Mutating a nanobody against Clostridium FlgN

The nanobody covered a helical patch on FlgN from Clostridium, where two stretches far apart in sequence brought leucines and an isoleucine together with polar and charged side chains. The structures were computed rather than measured, so every effect on binding here is a prediction.

Target sequence: MIKDLKSVLKQEINIVNNLLDLLEEQHSYLVNQEVFNLDSIISKIEVVGKALAKEETKRRTLLNDKTMSSLLLEFGEDTELEELYKGLLTLLENVKTQKDSNDLIIKQTLSYTNSMLNMLKPRKENNTYNVNGKFKK

Starting nanobody: QVQLQESGGGLVQPGGSLRLSCAASGSGFRVSYLGWYRQAPGKQREPVAISRFGDDPIYAEPVKGRFTISRDNAQNKVYLQMNSLKPEDTAVYYCWLRNVVGSSESWGQGTQVTVSS

Here is the predicted structure of the unmutated complex.
């Protein structure tokens, strides 16, 4: 069980690292207004997000209703298992930070676009961009 | 498949400082353990400082408080700031990387640090 759990954590780390790379690439396209690349990067992010969800499900199945925190308390001296999990949490925080930054740029772009459209064909109210997260944890 | 290249070694007086730098090429730097090892003449290679993937750095007891490891994931570099240097710190210092996912290791060629009056 511990060996399989470490393997799943390593795979999750690999997938989250790839996701962070894609979000950094998306950031570059947004900042530089590289419109032709935006549809492709969104699709890649969605595929990687689904792969992460599948690995997360494998981890939950291995844990069999235990949490990672409770398991680490029980096995308290397996330093590799703890390091893998803490590292994964740090990577996920970085993903959230980058995603939030990208979402802000997207929201500002939509607000500007709606303002420009209102100058040409005014409306009673602007559309509000409401983006839920692309993946759940 | 990661290649490591050290720089910053040299001759320094006791009490002096040096900053070692290691540039990594290849992928996976962000998800790697990074570190510095050293080998003094006639001795086995020993760890000096390890930048762990998901936790605080670890230091060998003789260097605690004097040496600081840091990493720059954006530039693929790891550094060792060495202060209050002593003659016993004289060694070849090696940059080391271990990928968390594949457990493969990479070593630099080494850089000489000599602390002598």
């Amino acid at each position: 069980m511990i060996k399989d759990l470490k393997s799943v954590l390593k795979q999750e780390i690999n997938i989250v690292n790839n996701l962070l790379d894609l979000l950094e690439e998306q950031h570059s396209y947004l900042v530089n207004q590289e419109v032709f690349n935006l549809d492709s990067i969104i699709s890649k992010i969605e595929v990687v997000g689904k792969a992460l969800a599948k690995e997360e499900t494998k981890r939950r199945t291995l844990l069999n209703d235990k949490t990672m925190s409770s398991l680490l308390l029980e096995f308290g001296e397996d330093t590799e298992l703890e390091e893998l999990y803490k590292g994964l949490l740090t990577l996920l925080e970085n993903v959230k930070t980058q995603k939030d930054s990208n979402d802000l740029i997207i929201k500002q772009t939509l607000s500007y676009t709606n303002s420009m459209l209102n100058m040409l064909k005014p409306r009673k109210e602007n559309n509000t961009y409401n983006v839920n997260g692309k993946f759940k944890k | 498949q990661v290649q490591l290249q050290e720089s910053g070694g040299g001759l320094v007086q006791p009490g002096g400082s040096l900053r070692l730098s290691c540039a990594a090429s290849g992928s996976g730097f962000r998800v790697s353990y990074l570190g510095w090892y050293r080998q003094a003449p006639g001795k086995q290679r020993e760890p000096v400082a390890i930048s762990r993937f998901g936790d605080d750095p670890i230091y060998a007891e003789p260097v605690k408080g004097r040496f600081t490891i840091s990493r720059d994931n954006a530039q693929n570099k790891v550094y060792l700031q060495m202060n209050s240097l002593k003659p016993e710190d004289t060694a070849v210092y090696y940059c080391w990387l271990r990928n968390v996912v594949g457990s493969s290791e990479s070593w630099g060629q080494g850089t000489q640090v000599t602390v002598s009056s």

Numbering is sequential along each chain, with no antibody scheme. Mutations were always in the nanobody, and each mutant was built on and compared with the reference, the best design up to that point.

Val31Glu/Val100Met/Val101Trp replaced three valines. Val31 in CDR1 rested on target Ile13 and Asn17; in CDR3, Val100 grazed target Lys10, Ile13 and Leu84, and Val101 met target Asn14. Predicted binding was far weaker, and no reliable complex emerged. Charge beside the target's isoleucine or added bulk could have been responsible.

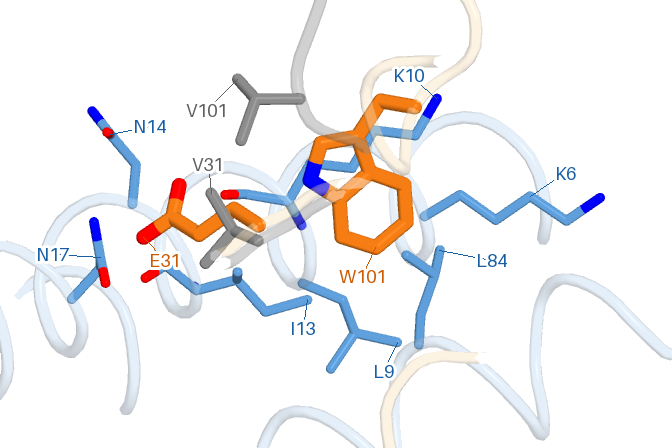
Val101Trp and Val31Glu overlaid on the reference pose near target Lys10, Ile13, Asn14 and Asn17, with old side chains gray, new ones orange and target residues blue. Each close-up shows one of several predicted models, with close polar atoms joined by dashes; the text counts only contacts that most of the models share.

Gly54Arg changed a CDR2 glycine that lightly touched target Glu83, Lys86 and Gly87. This was predicted to impair binding severely, leaving the placement uncertain. A long, positive side chain probably fitted badly so near the helix and its lysine.

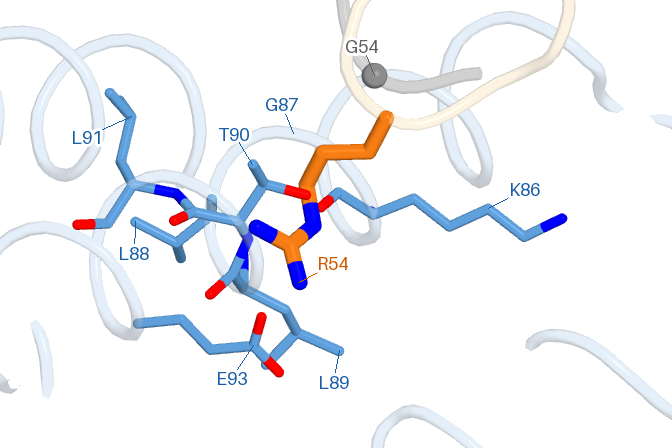
Gly54Arg overlaid on the reference pose near target Lys86, Gly87 and Thr90.

Val31Ile/Tyr33Asn/Ser103Asp altered the valine on target Ile13 and Asn17, a CDR1 tyrosine hydrogen-bonded to target Glu83, and a CDR3 serine brushing target Lys10. The modelled interface improved, and this became the reference. Ile31 and Asn33 kept their predecessors' partners, Asp103 formed a salt bridge with target Lys10, and Val101 reached target Ile13. The new charge pair plausibly helped, although its contribution was not isolated.

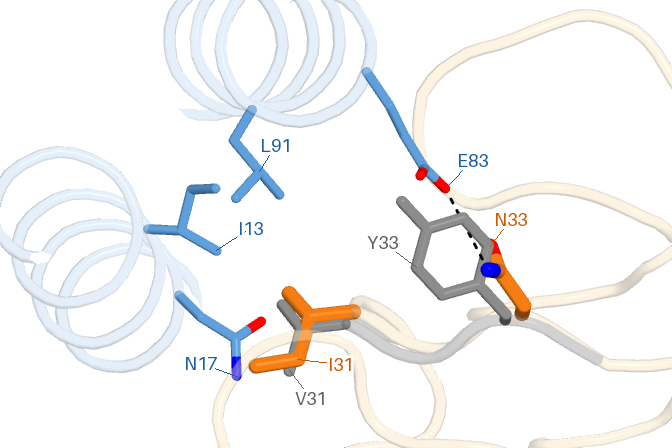
Val31Ile and Tyr33Asn with target Ile13, Asn17, Glu83 and Leu91.

Arg52Tyr/Gly54Thr/Asp55Gly reworked three CDR2 residues with only faint contacts: Arg52 to target Glu83, Gly54 to target Glu83, Lys86 and Gly87, and Asp55 to target Lys86. The modelled interaction got weaker. Thr54 settled against target Gly87, Tyr52 only skimmed target Glu83, and Gly55 had no consistent partner. Losing a positive charge near the glutamate may have outweighed the added packing.

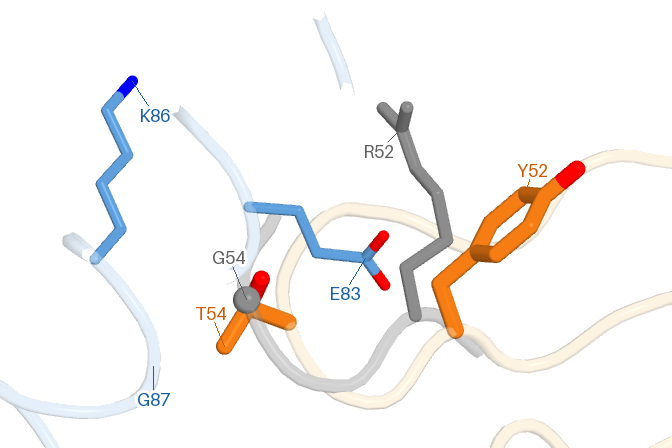
Gly54Thr and Arg52Tyr with target Glu83, Lys86 and Gly87.

Gly54Thr/Arg98Phe/Gly102Thr paired the same glycine replacement with changes at two CDR3 positions that had no lasting target contact. Predicted binding was stronger, so all three were carried forward. Thr54 packed against target Lys86 and Gly87, while Phe98 and Thr102 stayed off the target and Phe53 lost target Ile13. Threonine may have filled a small gap, though indirect CDR3 effects remained possible.

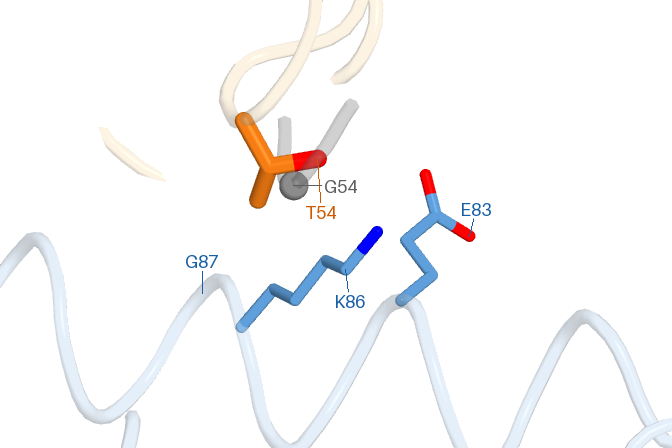
Gly54Thr with target Glu83, Lys86 and Gly87.

Phe53Ser/Val100Ile/Asp103Arg replaced the CDR2 ring lying on target Gly87, a valine grazing target Lys10 and Leu84, and the aspartate that paired with target Lys10 but also sat near target Glu80. By the model, this mutant was much less likely to bind and had no dependable pose. Glycine leaves a flat spot on a helix that a ring can cover and serine cannot, and arginine could have repelled the lysine. Either might explain the loss.

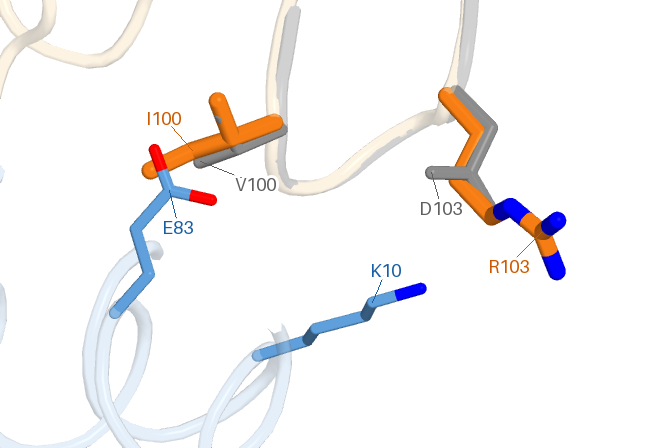
Asp103Arg and Val100Ile overlaid on the reference pose near target Lys10 and Glu83.

Leu34Val/Asp55Gly changed a CDR1 leucine with no regular target contact and the aspartate brushing target Lys86. Predicted binding was about the same, and the reference stayed. Neither new residue engaged the target. Phe53 regained target Ile13 and Thr54 reached target Glu83, but Asn33 lost its hydrogen bond to that glutamate, so gains and losses may have cancelled.

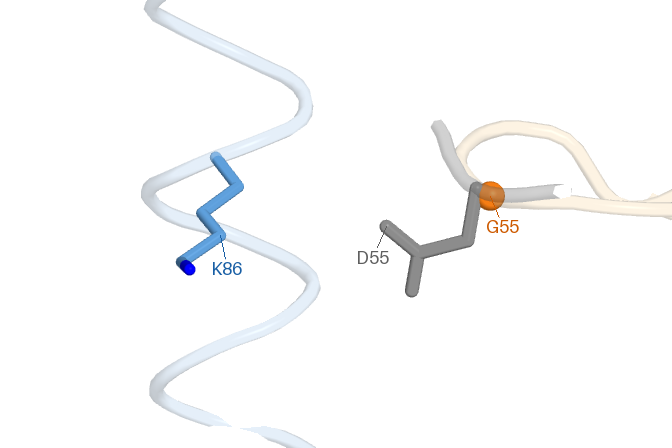
Asp55Gly with target Lys86.

Arg30Trp/Val101Ile replaced a CDR1 arginine that hydrogen-bonded to the side chain and backbone of target Asn17, lay across target Leu20 and Leu91, and formed salt bridges with target Asp21 and Glu24. Val101 had rested on target Lys10 and Ile13. The modelled interface deteriorated sharply, with no trustworthy arrangement. Tryptophan cannot reproduce arginine's combination of a flexible stem and a charged tip, making it the likelier cause, though neither mutation was tested alone.

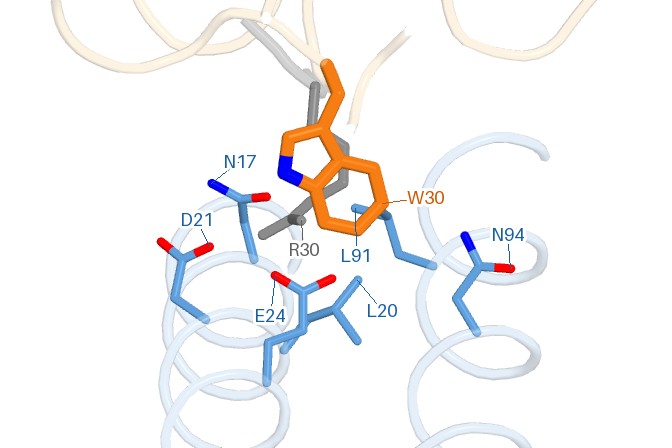
Arg30Trp overlaid on the reference pose near target Asn17, Leu20, Asp21, Glu24 and Leu91.

Asp56Ser removed a CDR2 charge that had no stable partner on the target. The modelled interaction was essentially unchanged, and the mutation was not kept. Serine found no partner either, suggesting that this position mattered little in that design.

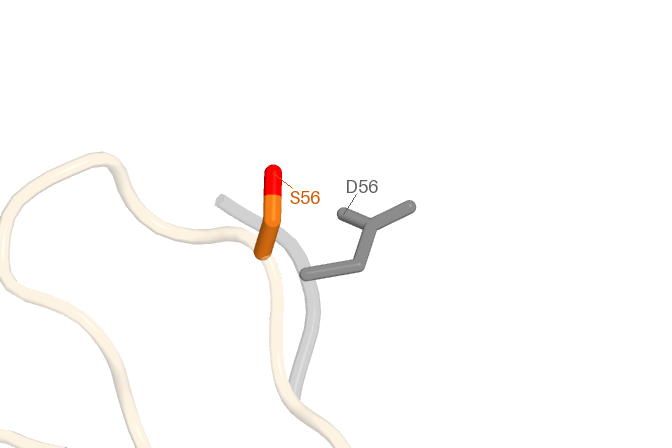
Asp56Ser, with no target residue close enough to be drawn.

Ile31Met/Asp103Asn changed the isoleucine against target Ile13 and Asn17 and neutralized the aspartate paired with target Lys10. The pair was predicted to impair binding greatly, and the docking became unreliable. Asparagine cannot form a salt bridge, and flexible methionine may have fitted less snugly than a branched side chain.

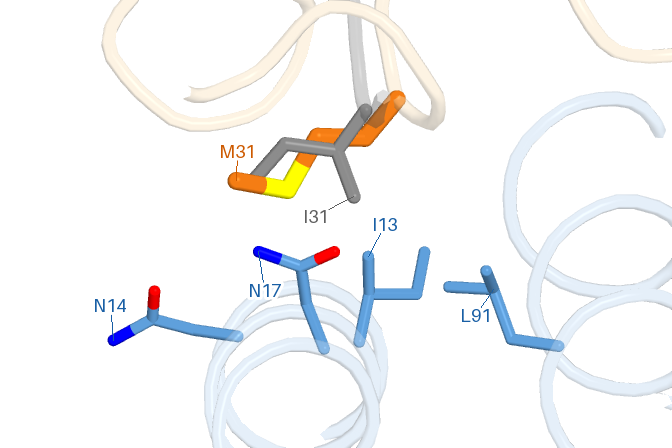
Ile31Met with target Ile13, Asn14, Asn17 and Leu91.

Thr54Leu/Asp55Val/Val101Trp replaced the threonine on target Lys86 and Gly87, the aspartate just reaching that lysine, and the valine on target Lys10 and Ile13. Predicted binding was much weaker, without a well-defined complex. Crowding was a plausible cause, since leucine and tryptophan both added bulk where small residues already reached the target.

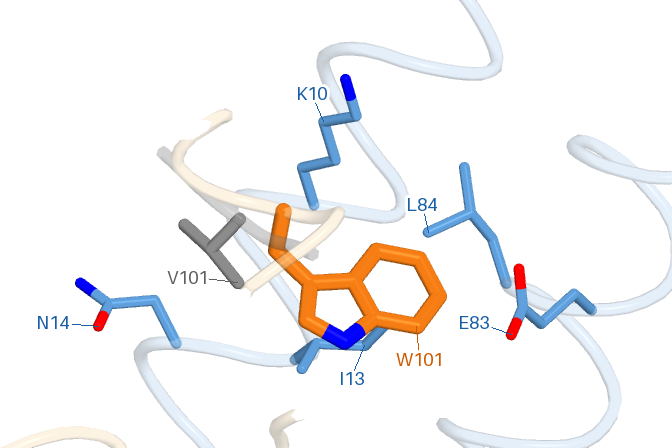
Val101Trp overlaid on the reference pose near target Lys10, Ile13 and Asn14.

Ile31Asn/Asn33Tyr/Phe53Met altered the residues contacting target Ile13 and Asn17, Glu83, and Gly87, respectively. The modelled interaction got far weaker, and the nanobody could not be placed with confidence. Tyr33 had been accommodated in the starting design, so suspicion fell more on losing the hydrophobic Ile31 or the flat Phe53 ring.

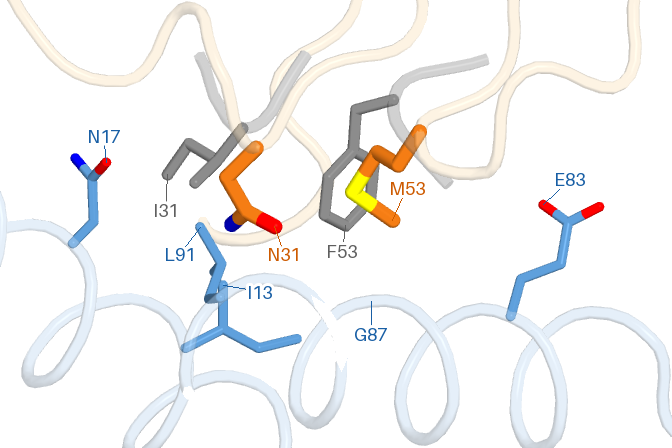
Ile31Asn and Phe53Met with target Ile13, Asn17, Glu83, Gly87 and Leu91.

Asn33Tyr/Arg52Asn/Phe53Thr changed the hydrogen-bond partner of target Glu83, the arginine loosely touching that glutamate, and the ring over target Gly87. The model made this mutant far less likely to bind and settled on no convincing pose. Every Phe53 replacement had now fared badly, consistent with a need for the ring, although other mutations always accompanied them.

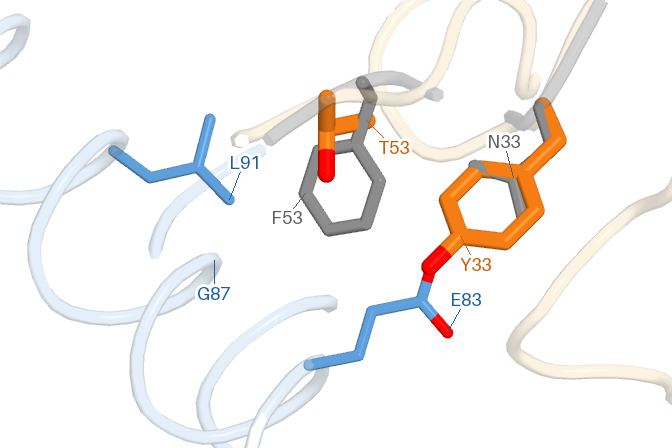
Asn33Tyr and Phe53Thr overlaid on the reference pose near target Glu83, Gly87 and Leu91.

Leu34Val/Pro57Thr involved a CDR1 and a CDR2 residue, neither in sustained contact with the target. The modelled interface improved, giving a new reference. Val34 and Thr57 also stayed clear, but Phe53 gained packing on target Ile13 and Glu83, and Thr54 on the same glutamate. The effect was presumably indirect, perhaps through reseating of CDR2.

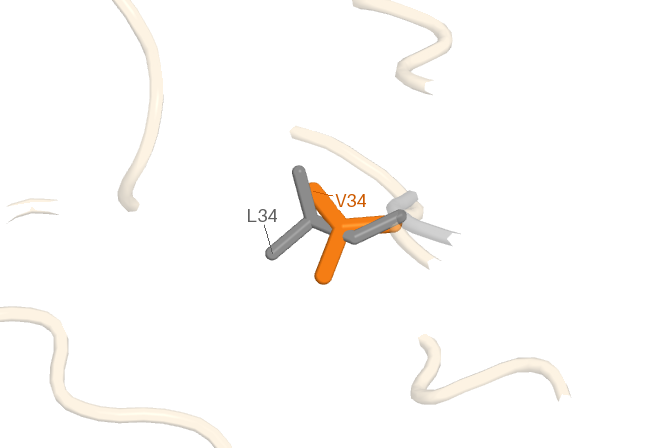
Leu34Val, with no target residue near enough to be drawn.

Val100Tyr put an aromatic ring in place of the valine that now packed on target Leu84. Predicted binding was far weaker. Tyr100 lay against target Glu83 and hydrogen-bonded to it, and Ile31 reached target Leu91, but the packing on target Leu84 disappeared and Phe53 lost target Glu83. The larger ring probably disturbed a close hydrophobic fit, which an extra hydrogen bond could not repay.

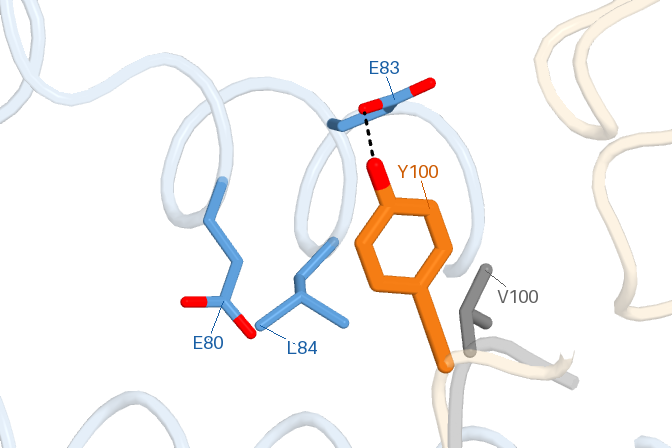
Val100Tyr with target Glu80, Glu83 and Leu84.

Asp55Gly alone removed a side chain that by now only grazed target Thr90. It was predicted to improve binding and was kept. Gly55 made no persistent contact, but the resulting model showed salt bridges from Asp56 to target Lys86 and Arg52 to target Glu83, plus a backbone hydrogen bond between Thr54 and target Thr90. Glycine may have let the loop turn more comfortably. That benefit apparently depended on context, since earlier combinations containing it had brought no gain.

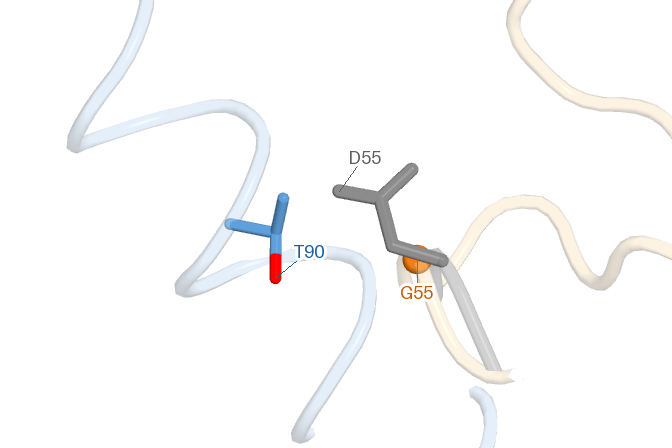
Asp55Gly with target Thr90.

That mutant was the best overall, with a confidently modelled interface and far stronger predicted binding than the start. It carried Val31Ile/Tyr33Asn/Leu34Val/Gly54Thr/Asp55Gly/Pro57Thr/Arg98Phe/Gly102Thr/Ser103Asp.

Final nanobody: QVQLQESGGGLVQPGGSLRLSCAASGSGFRISNVGWYRQAPGKQREPVAISRFTGDTIYAEPVKGRFTISRDNAQNKVYLQMNSLKPEDTAVYYCWLFNVVTDSESWGQGTQVTVSS

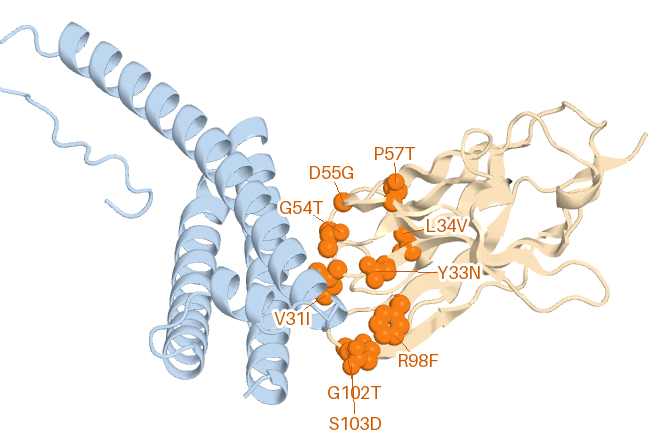
The whole final complex, with the target pale blue, the nanobody pale orange and side chains that differ from the start as orange spheres.

For this target, the predictions favored compact hydrophobic contacts bordered by complementary charges. On the nanobody, that meant Ile31 against target Ile13 and Asn17, Phe53 over target Gly87 and Ile13, a modestly sized Thr54 beside it, Val100 on target Leu84, and Val101 on target Ile13 and Asn14. Around these, Arg30 spanned the target's Leu20 and Leu91 to reach its Asp21 and Glu24, Asn33 and Arg52 engaged target Glu83, Asp56 met target Lys86, and Asp103 paired with target Lys10. Gly55 appeared to help indirectly.

The clearest things to avoid, each tested alone, were arginine at nanobody position 54 and tyrosine at 100. Less certainly, because the mutations came in groups, the predictions disfavored polar residues at 31, tryptophan at 101, and giving up Arg30, Arg52, the Phe53 ring or the negative charge at 103.